The target is an HTH cro/C1-type domain-containing protein from Bacteroidota.

Target sequence: MAKQKKATPPPTDFDIFLKKVGDRMREIRTKKGFSNYEIFAFEHNLGRSQYGKYENGTEDLRLSSLHKVISSFDMTFEEFFSEGFE

Starting nanobody, numbered sequentially along the chain: QVKLQQSGGGLVQPGGSLRLSCAASESFGIIINSGWYRQAPGNQRELVATIFFTGRTTYADSVKGRFTISRDNAKNTVYLQMNNLEPGDTAVYYCNLIVLFYDEPGGEYWGQGTQVTVSS

The predicted pose of the binder on its target:
């Protein structure tokens, strides 16, 4: 295959949103004393690999999955989205 | 798939007003973020206004005070009210929605584009 010059496409608005969601999840989890995301995911019946991808902003997100994570934090959607989304 | 239908553009004199609409054809998603972009010939597409799930809005400096983004969640519709239009506002305007669905992956969706022409 011919080698060719490639430019990384810029992130879409959805890619940026996913990163912000992941950053917010990590912030809340660590503030609540869960330093290990795998232990947090196991204890709240969240898939460890899947949850790790949510925190890294590298996986598509469903509302049902987001709701389950936010509920695991004992937060409302409004509280979750109050910081970090600008 | 979600389809976006834009309307409300056209030809207007300087100082005039237009209201753009962007309606989603379906149904059970939540619009988490909405934006309006514009692209004049020979230019890159630029962000004009956004409205987030919480109701927070932002605007490009060039339109601040003249344009207002809003939404009607019951109609799955996002609006851009454009007042005191100037020739420099001439562009194709595109809506952009970030939508989450209950049991399907969310995504980013673009309208087909609406021409706005402000002519002297």
């Amino acid at each position: 295959m011919a080698k060719q010059k490639k430019a990384t496409p810029p992130p879409t608005d959805f890619d940026i949103f996913l990163k912000k969601v992941g950053d917010r999840m990590r912030e809340i989890r660590t503030k609540k004393g869960f330093s290990n995301y795998e232990i947090f995911a196991f204890e709240h019946n969240l898939g460890r690999s899947q949850y790790g991808k949510y925190e890294n902003g590298t996986e598509d997100l469903r509302l049902s999955s987001l709701h389950k994570v936010i509920s695991s934090f004992d937060m409302t959607f409004e509280e979750f989205f109050s910081e970090g989304f600008e | 798939q979600v389809k976006l239908q834009q309307s409300g553009g056209g030809l207007v004199q300087p100082g005039g007003s237009l209201r753009l609409s962007c309606a989603a054809s379906e149904s059970f998603g939540i619009i988490i973020n909405s934006g309006w972009y514009r692209q004049a010939p020979g230019n890159q597409r630029e962000l004009v206004a956004t409205i987030f799930f919480t109701g927070r809005t932002t605007y490009a400096d060039s339109v601040k005070g003249r344009f207002t983004i809003s939404r009607d969640n019951a109609k799955n519709t996002v609006y851009l009210q454009m007042n005191n239009l100037e020739p420099g506002d001439t562009a194709v305007y595109y809506c952009n929605l970030i939508v989450l669905f209950y049991d399907e992956p969310g995504g980013e969706y673009w309208g087909q584009g609406t021409q706005v022409t402000v002519s002297s």

Every structure and change in binding described here comes from a computational model that judges predicted interfaces, and none is measured.

With G35I in place, predicted binding to the target is far weaker than for the starting design, which stays the incumbent. G35, in the binder's CDR1, has no steady contact with the target, and the isoleucine variant cannot be placed with confidence. No lost contact explains this, though a branched side chain may not fit where glycine sits.

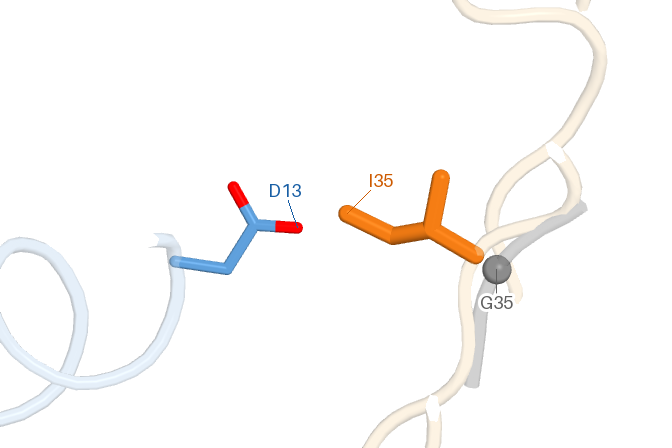
G35I overlaid on the incumbent's pose near target D13, with the old residue gray, the new one orange and the target blue. In every panel, a dashed line is a polar contact in that particular model; only those that persist from model to model count as bonds in the text.

F52L+L100E, when compared with the incumbent, produces much looser predicted binding. In the incumbent, F52 of CDR2 rests on target F85, and L100 of CDR3 lies against target F14, F17 and L63. The variant has no reliable pose. Burying a carboxylate among these hydrophobic residues is probably costly, but that effect cannot be separated from the loss of the aromatic ring.

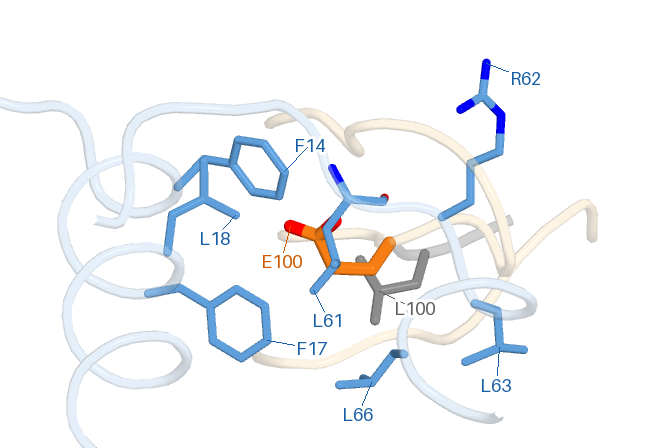
L100E overlaid on the incumbent's pose, with target F14, F17, L18, L61, R62, L63 and L66.

With F101L, the computed affinity of the binder falls sharply. F101 in CDR3 makes a backbone-to-backbone hydrogen bond with target L63. Leucine could in principle do the same, yet the variant's placement is uncertain. The contacts do not explain the loss, although the phenyl ring may help shape the loop.

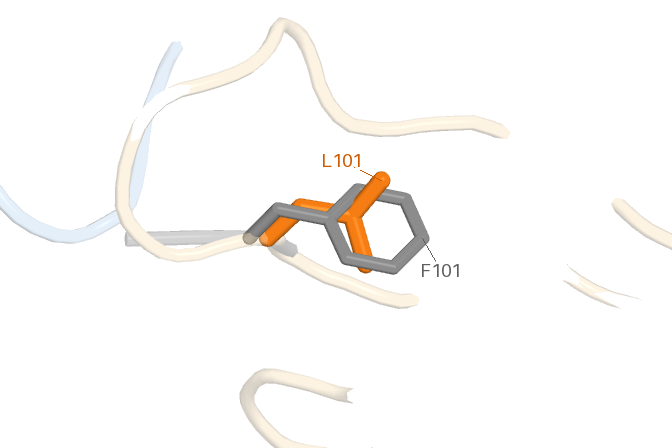
F101L, with no target residue close enough to be drawn.

When P105S is put into the binder, predicted affinity falls. The CDR3 proline lies against target D60 and R62, whereas the serine variant has no well-defined binding mode. Proline both restricts the backbone and offers a small nonpolar surface, and either property may be missed.

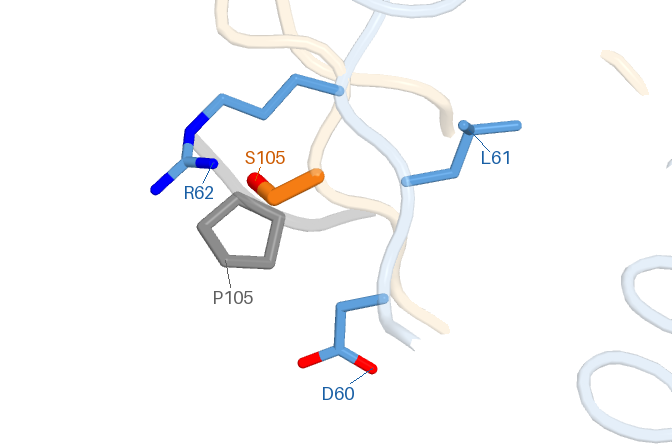
P105S overlaid on the incumbent's pose, beside target D60, L61 and R62.

With L100I in place, modelled binding is far weaker than for the incumbent. The leucine's packing against target F14, F17 and L63 gives way to an uncertain pose. Isoleucine has the same size and similar hydrophobicity but branches closer to the backbone, which suggests that this position depends on shape.

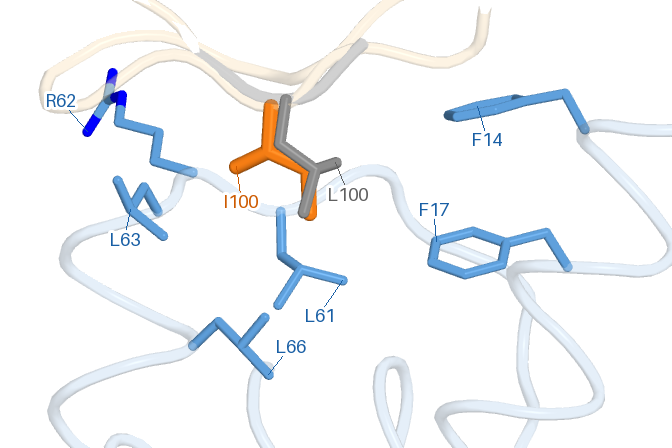
L100I among target F14, F17, L61, R62, L63 and L66.

F101W, set against the incumbent, produces much looser computed binding. The model no longer settles on a complex, so the backbone bond to target L63 cannot be followed. Since both leucine and the larger tryptophan fare badly, the binder's loop may need phenylalanine's particular dimensions.

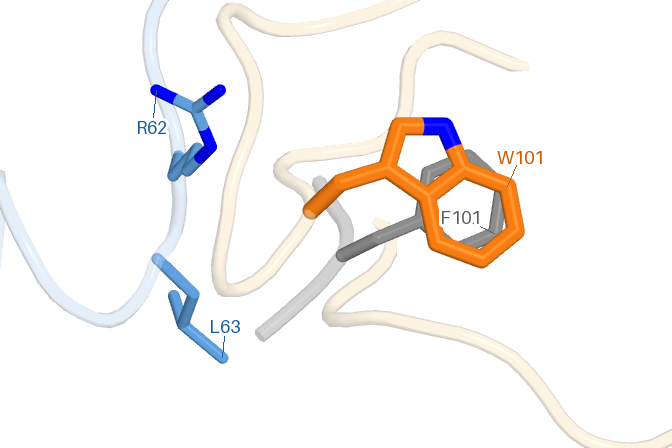
F101W overlaid on the incumbent's pose, near target R62 and L63.

With G106M, the predicted affinity falls steeply. G106 in CDR3 pairs its backbone with that of target L61, and the methionine variant finds no convincing pose. Glycine allows close approach and unusual backbone angles, so a side chain here could crowd the target or distort the loop.

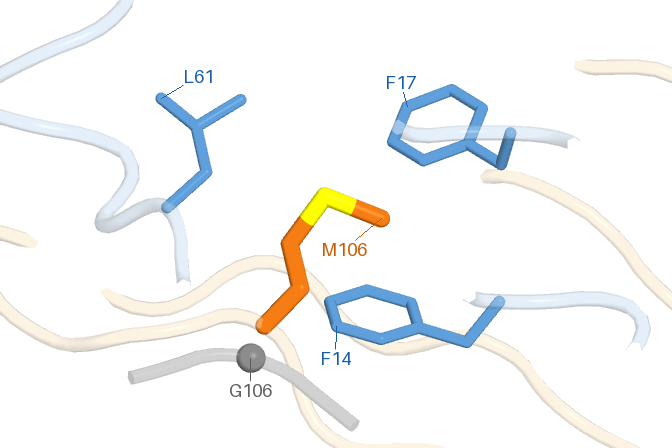
G106M overlaid on the incumbent's pose, with target F14, F17 and L61.

When R56D+Y102F is put into the binder, expected affinity drops a long way. In the incumbent, R56 of CDR2 hydrogen-bonds to the backbone of target F85, while Y102 of CDR3 leans on target S64 and bonds to it through its own backbone. The variant cannot be positioned reliably. Aspartate cannot replace arginine as a hydrogen-bond donor, whereas phenylalanine keeps tyrosine's ring and backbone. R56D is thus the likelier cause, though neither mutation is tested alone.

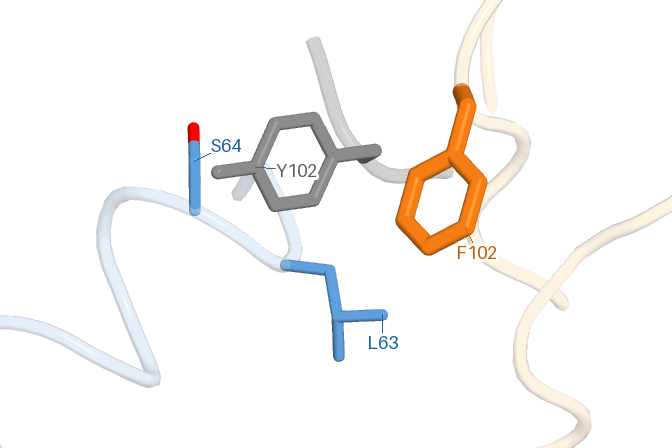
Y102F overlaid on the incumbent's pose, beside target L63 and S64.

With I32L in place, predicted binding is far weaker than for the incumbent. I32 in CDR1 presses against target F17, and with leucine the arrangement of the complex is in doubt. As at binder position 100, exchanging one isomer for the other is costly, probably because the branch point determines how the side chain fits.

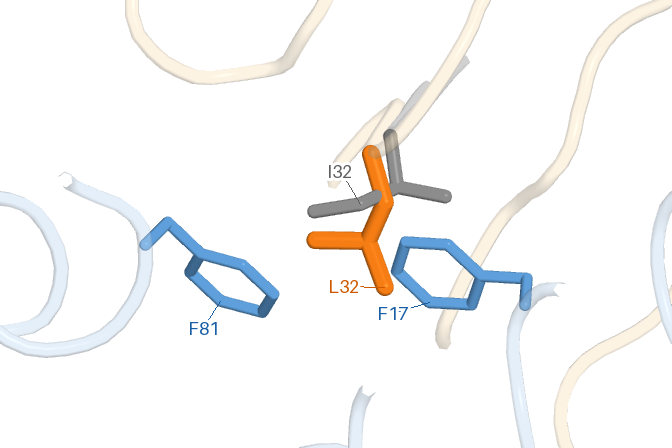
I32L with target F17 and F81.

L100N, when compared with the incumbent, produces much looser modelled binding. A polar amide replaces the leucine that meets target F14, F17 and L63, and no dependable pose results. Those side chains offer an amide no good hydrogen-bond partners. Together with L100I, this suggests a need for both leucine's hydrophobicity and its shape.

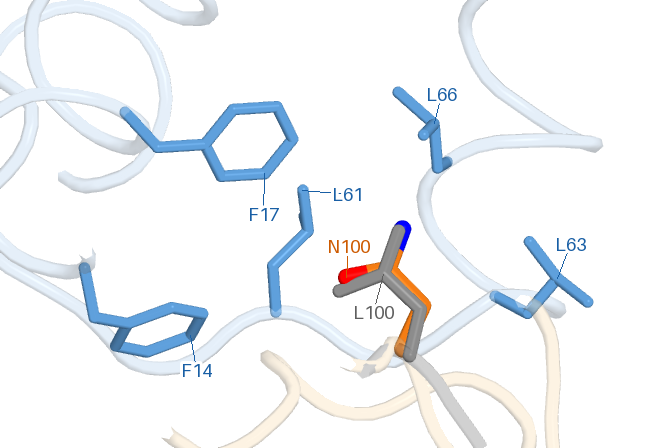
L100N overlaid on the incumbent's pose, among target F14, F17, L61, L63 and L66.

With I98V, the computed affinity falls sharply. I98 in CDR3 spans target D13, F14 and F17, while the valine variant has no secure placement. Valine is just one methylene smaller, so isoleucine's extra reach may be needed to meet the two target rings.

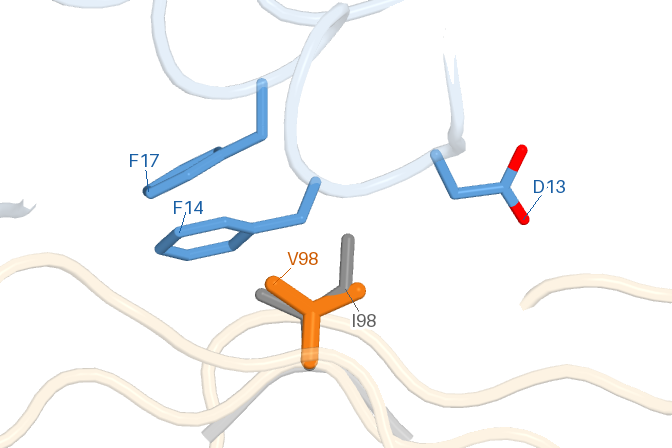
I98V overlaid on the incumbent's pose, with target D13, F14 and F17.

When N33W is put into the binder, predicted affinity rises, and this variant becomes the incumbent. N33 in CDR1 makes no lasting contact with the target, but tryptophan reaches target D13 and packs against it. The broad indole probably adds buried surface around a residue that binder Y37, I98 and E108 already engage in the starting design.

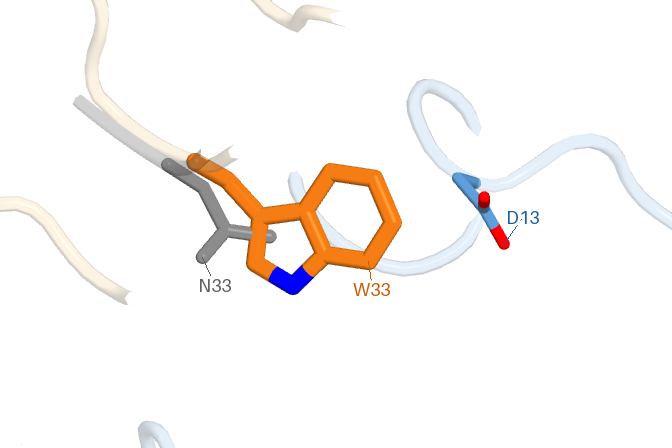
N33W beside target D13.

With G106L in place, modelled binding is far weaker than for the new incumbent. The glycine's backbone pairing with target L61 gives way to a poorly determined complex. Leucine fares as methionine does, which suggests that there is little room for a side chain, even one that matches the target's hydrophobic chemistry.

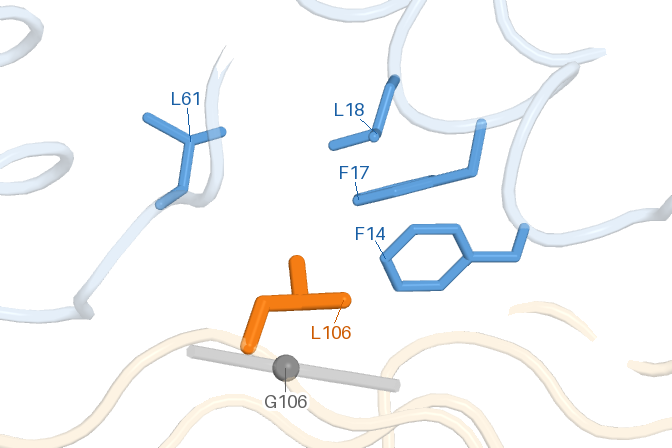
G106L with target F14, F17, L18 and L61.

F52W, when compared with the incumbent, produces tighter predicted binding and is carried forward with N33W. In the N33W design, binder F52 touches target F81 and F85. Tryptophan keeps the contact with F85, trades F81 for target F17 and K20, and adds a hydrogen bond to the backbone of F85. Indole seems suited to this spot because it combines a wide nonpolar face with an NH donor that phenylalanine lacks.

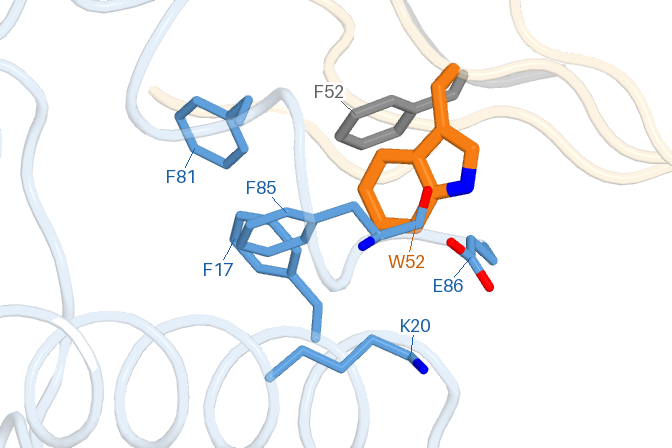
F52W among target F17, K20, F81, F85 and E86.

With W52N, the expected affinity falls steeply. Asparagine only grazes target F81, F85 and E86, giving up the indole's packing and hydrogen bond. Elsewhere, binder W33 and N96 lose their contacts with target D13, and binder R56 leaves target E86. Binder I32 gains target F81, and binder F53 and T54 gain target E78. This redistribution suggests that the large ring helps set how the whole nanobody sits, and W52 is retained.

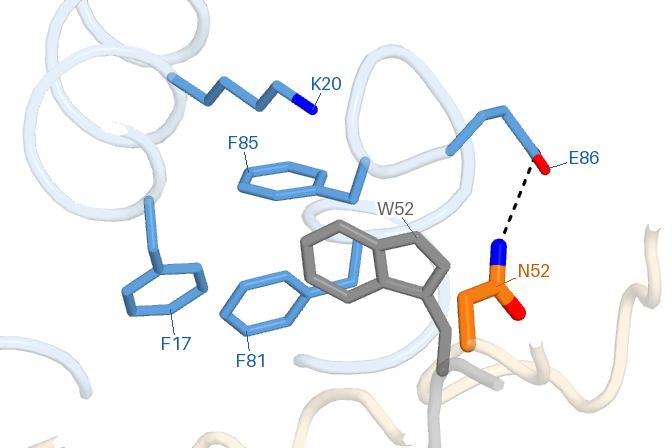
W52N among target F17, K20, F81, F85 and E86.

When T54I is put into the binder, predicted affinity roughly holds. T54 in CDR2 only brushes target F81, whereas isoleucine packs against it. The added hydrophobic contact brings no clear benefit, perhaps because it lies at the rim of the interface, and the incumbent keeps threonine.

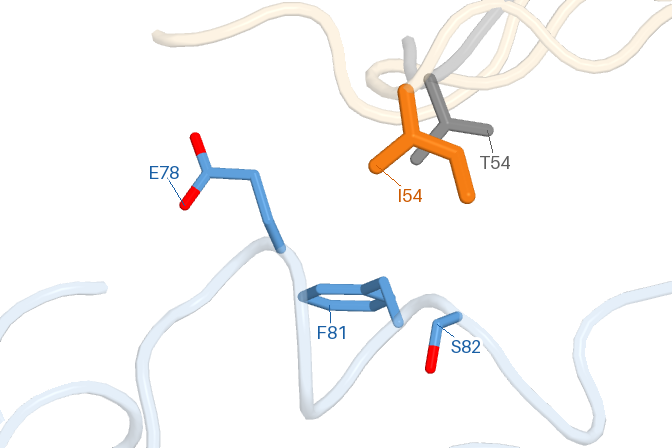
T54I near target E78, F81 and S82.

With Y102Q+E104V in place, computed binding is stronger than for the incumbent, and both CDR3 mutations are kept. Q102 loses tyrosine's packing on target S64 but preserves the backbone hydrogen bonds to target L63 and S64. V104, like the glutamate before it, scarcely meets target L61 and R62. Further away, binder Y37 gains packing on target D13, binder R56 gains hydrogen bonds to the backbone of target S82 and F85, and binder P105 loses its contact with target R62. The local contacts do not explain the improvement. A small reseating of the binder might, but neither mutation can be credited alone.

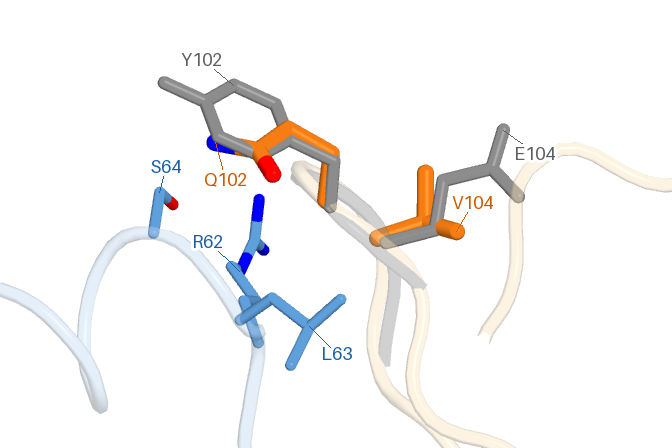
Y102Q+E104V with target R62, L63 and S64.

F101V+G106I, set against the incumbent, produces much looser predicted binding. Binder F101 and G106 pair with the backbones of target L63 and L61 respectively, and the variant has no trustworthy pose. Other substitutions at each position are already damaging alone, so either mutation, or both, could upset this pairing.

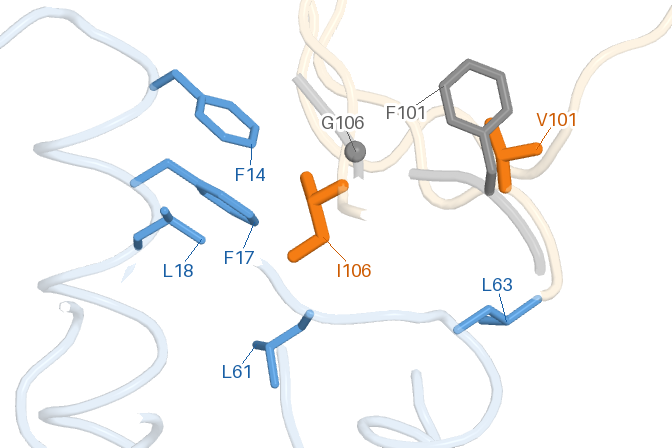
F101V+G106I with target F14, F17, L18, L61 and L63.

With D103E, the modelled affinity stays about where it was, and the incumbent keeps aspartate. Either acid at this CDR3 position hydrogen-bonds to target S64 and, through its backbone, to target R62. The site appears to accommodate the extra methylene without gaining from it.

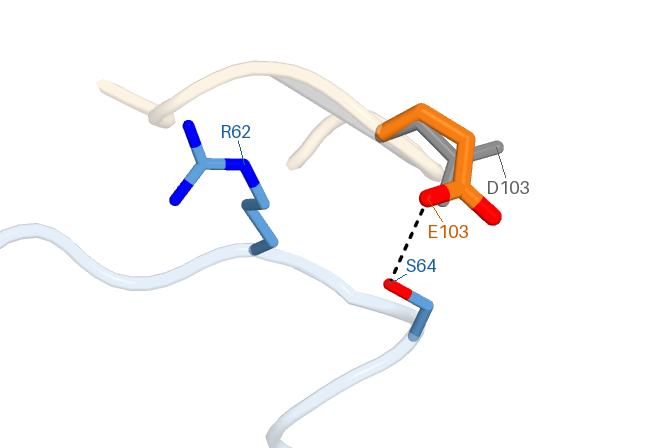
D103E beside target R62 and S64.

The best design overall carries N33W+F52W+Y102Q+E104V. Its interface is modelled with confidence, and it is predicted to bind far better than the starting nanobody.

Final sequence: QVKLQQSGGGLVQPGGSLRLSCAASESFGIIIWSGWYRQAPGNQRELVATIWFTGRTTYADSVKGRFTISRDNAKNTVYLQMNNLEPGDTAVYYCNLIVLFQDVPGGEYWGQGTQVTVSS

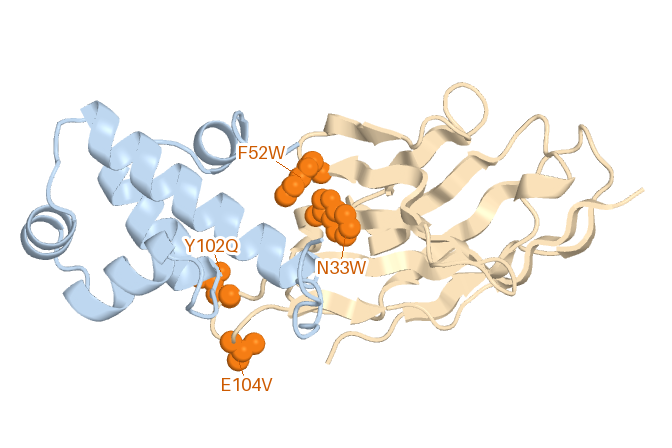
The whole final complex, with the target pale blue, the binder pale orange and the side chains that differ from the start as orange spheres.

The predictions favor a binder that covers the target's hydrophobic surface of F14, F17, L63, F77, F81 and F85 with closely fitted side chains. On the nanobody, that means isoleucine at 32 and 98 and leucine at 100, supported by I30 and F53. Tryptophan is favored at 52, where it supplies both packing and a hydrogen bond, and at 33, where it joins binder Y37 and N96 around target D13.

They also favor a CDR3 whose backbone pairs with target L61, L63 and S64, with binder F101, P105 and G106 preserved. Binder Q102 and V104 are favored as a pair, and R56 is worth keeping as a donor to the target's backbone. There is some latitude at binder position 54, for threonine or isoleucine, and at 103, for either acid. The changes to avoid in the binder are bulky replacements for G35 or G106, polar residues at 52 or 100, and seemingly conservative swaps at 32, 98, 100 and 101, where a modest change of shape carries a large predicted cost.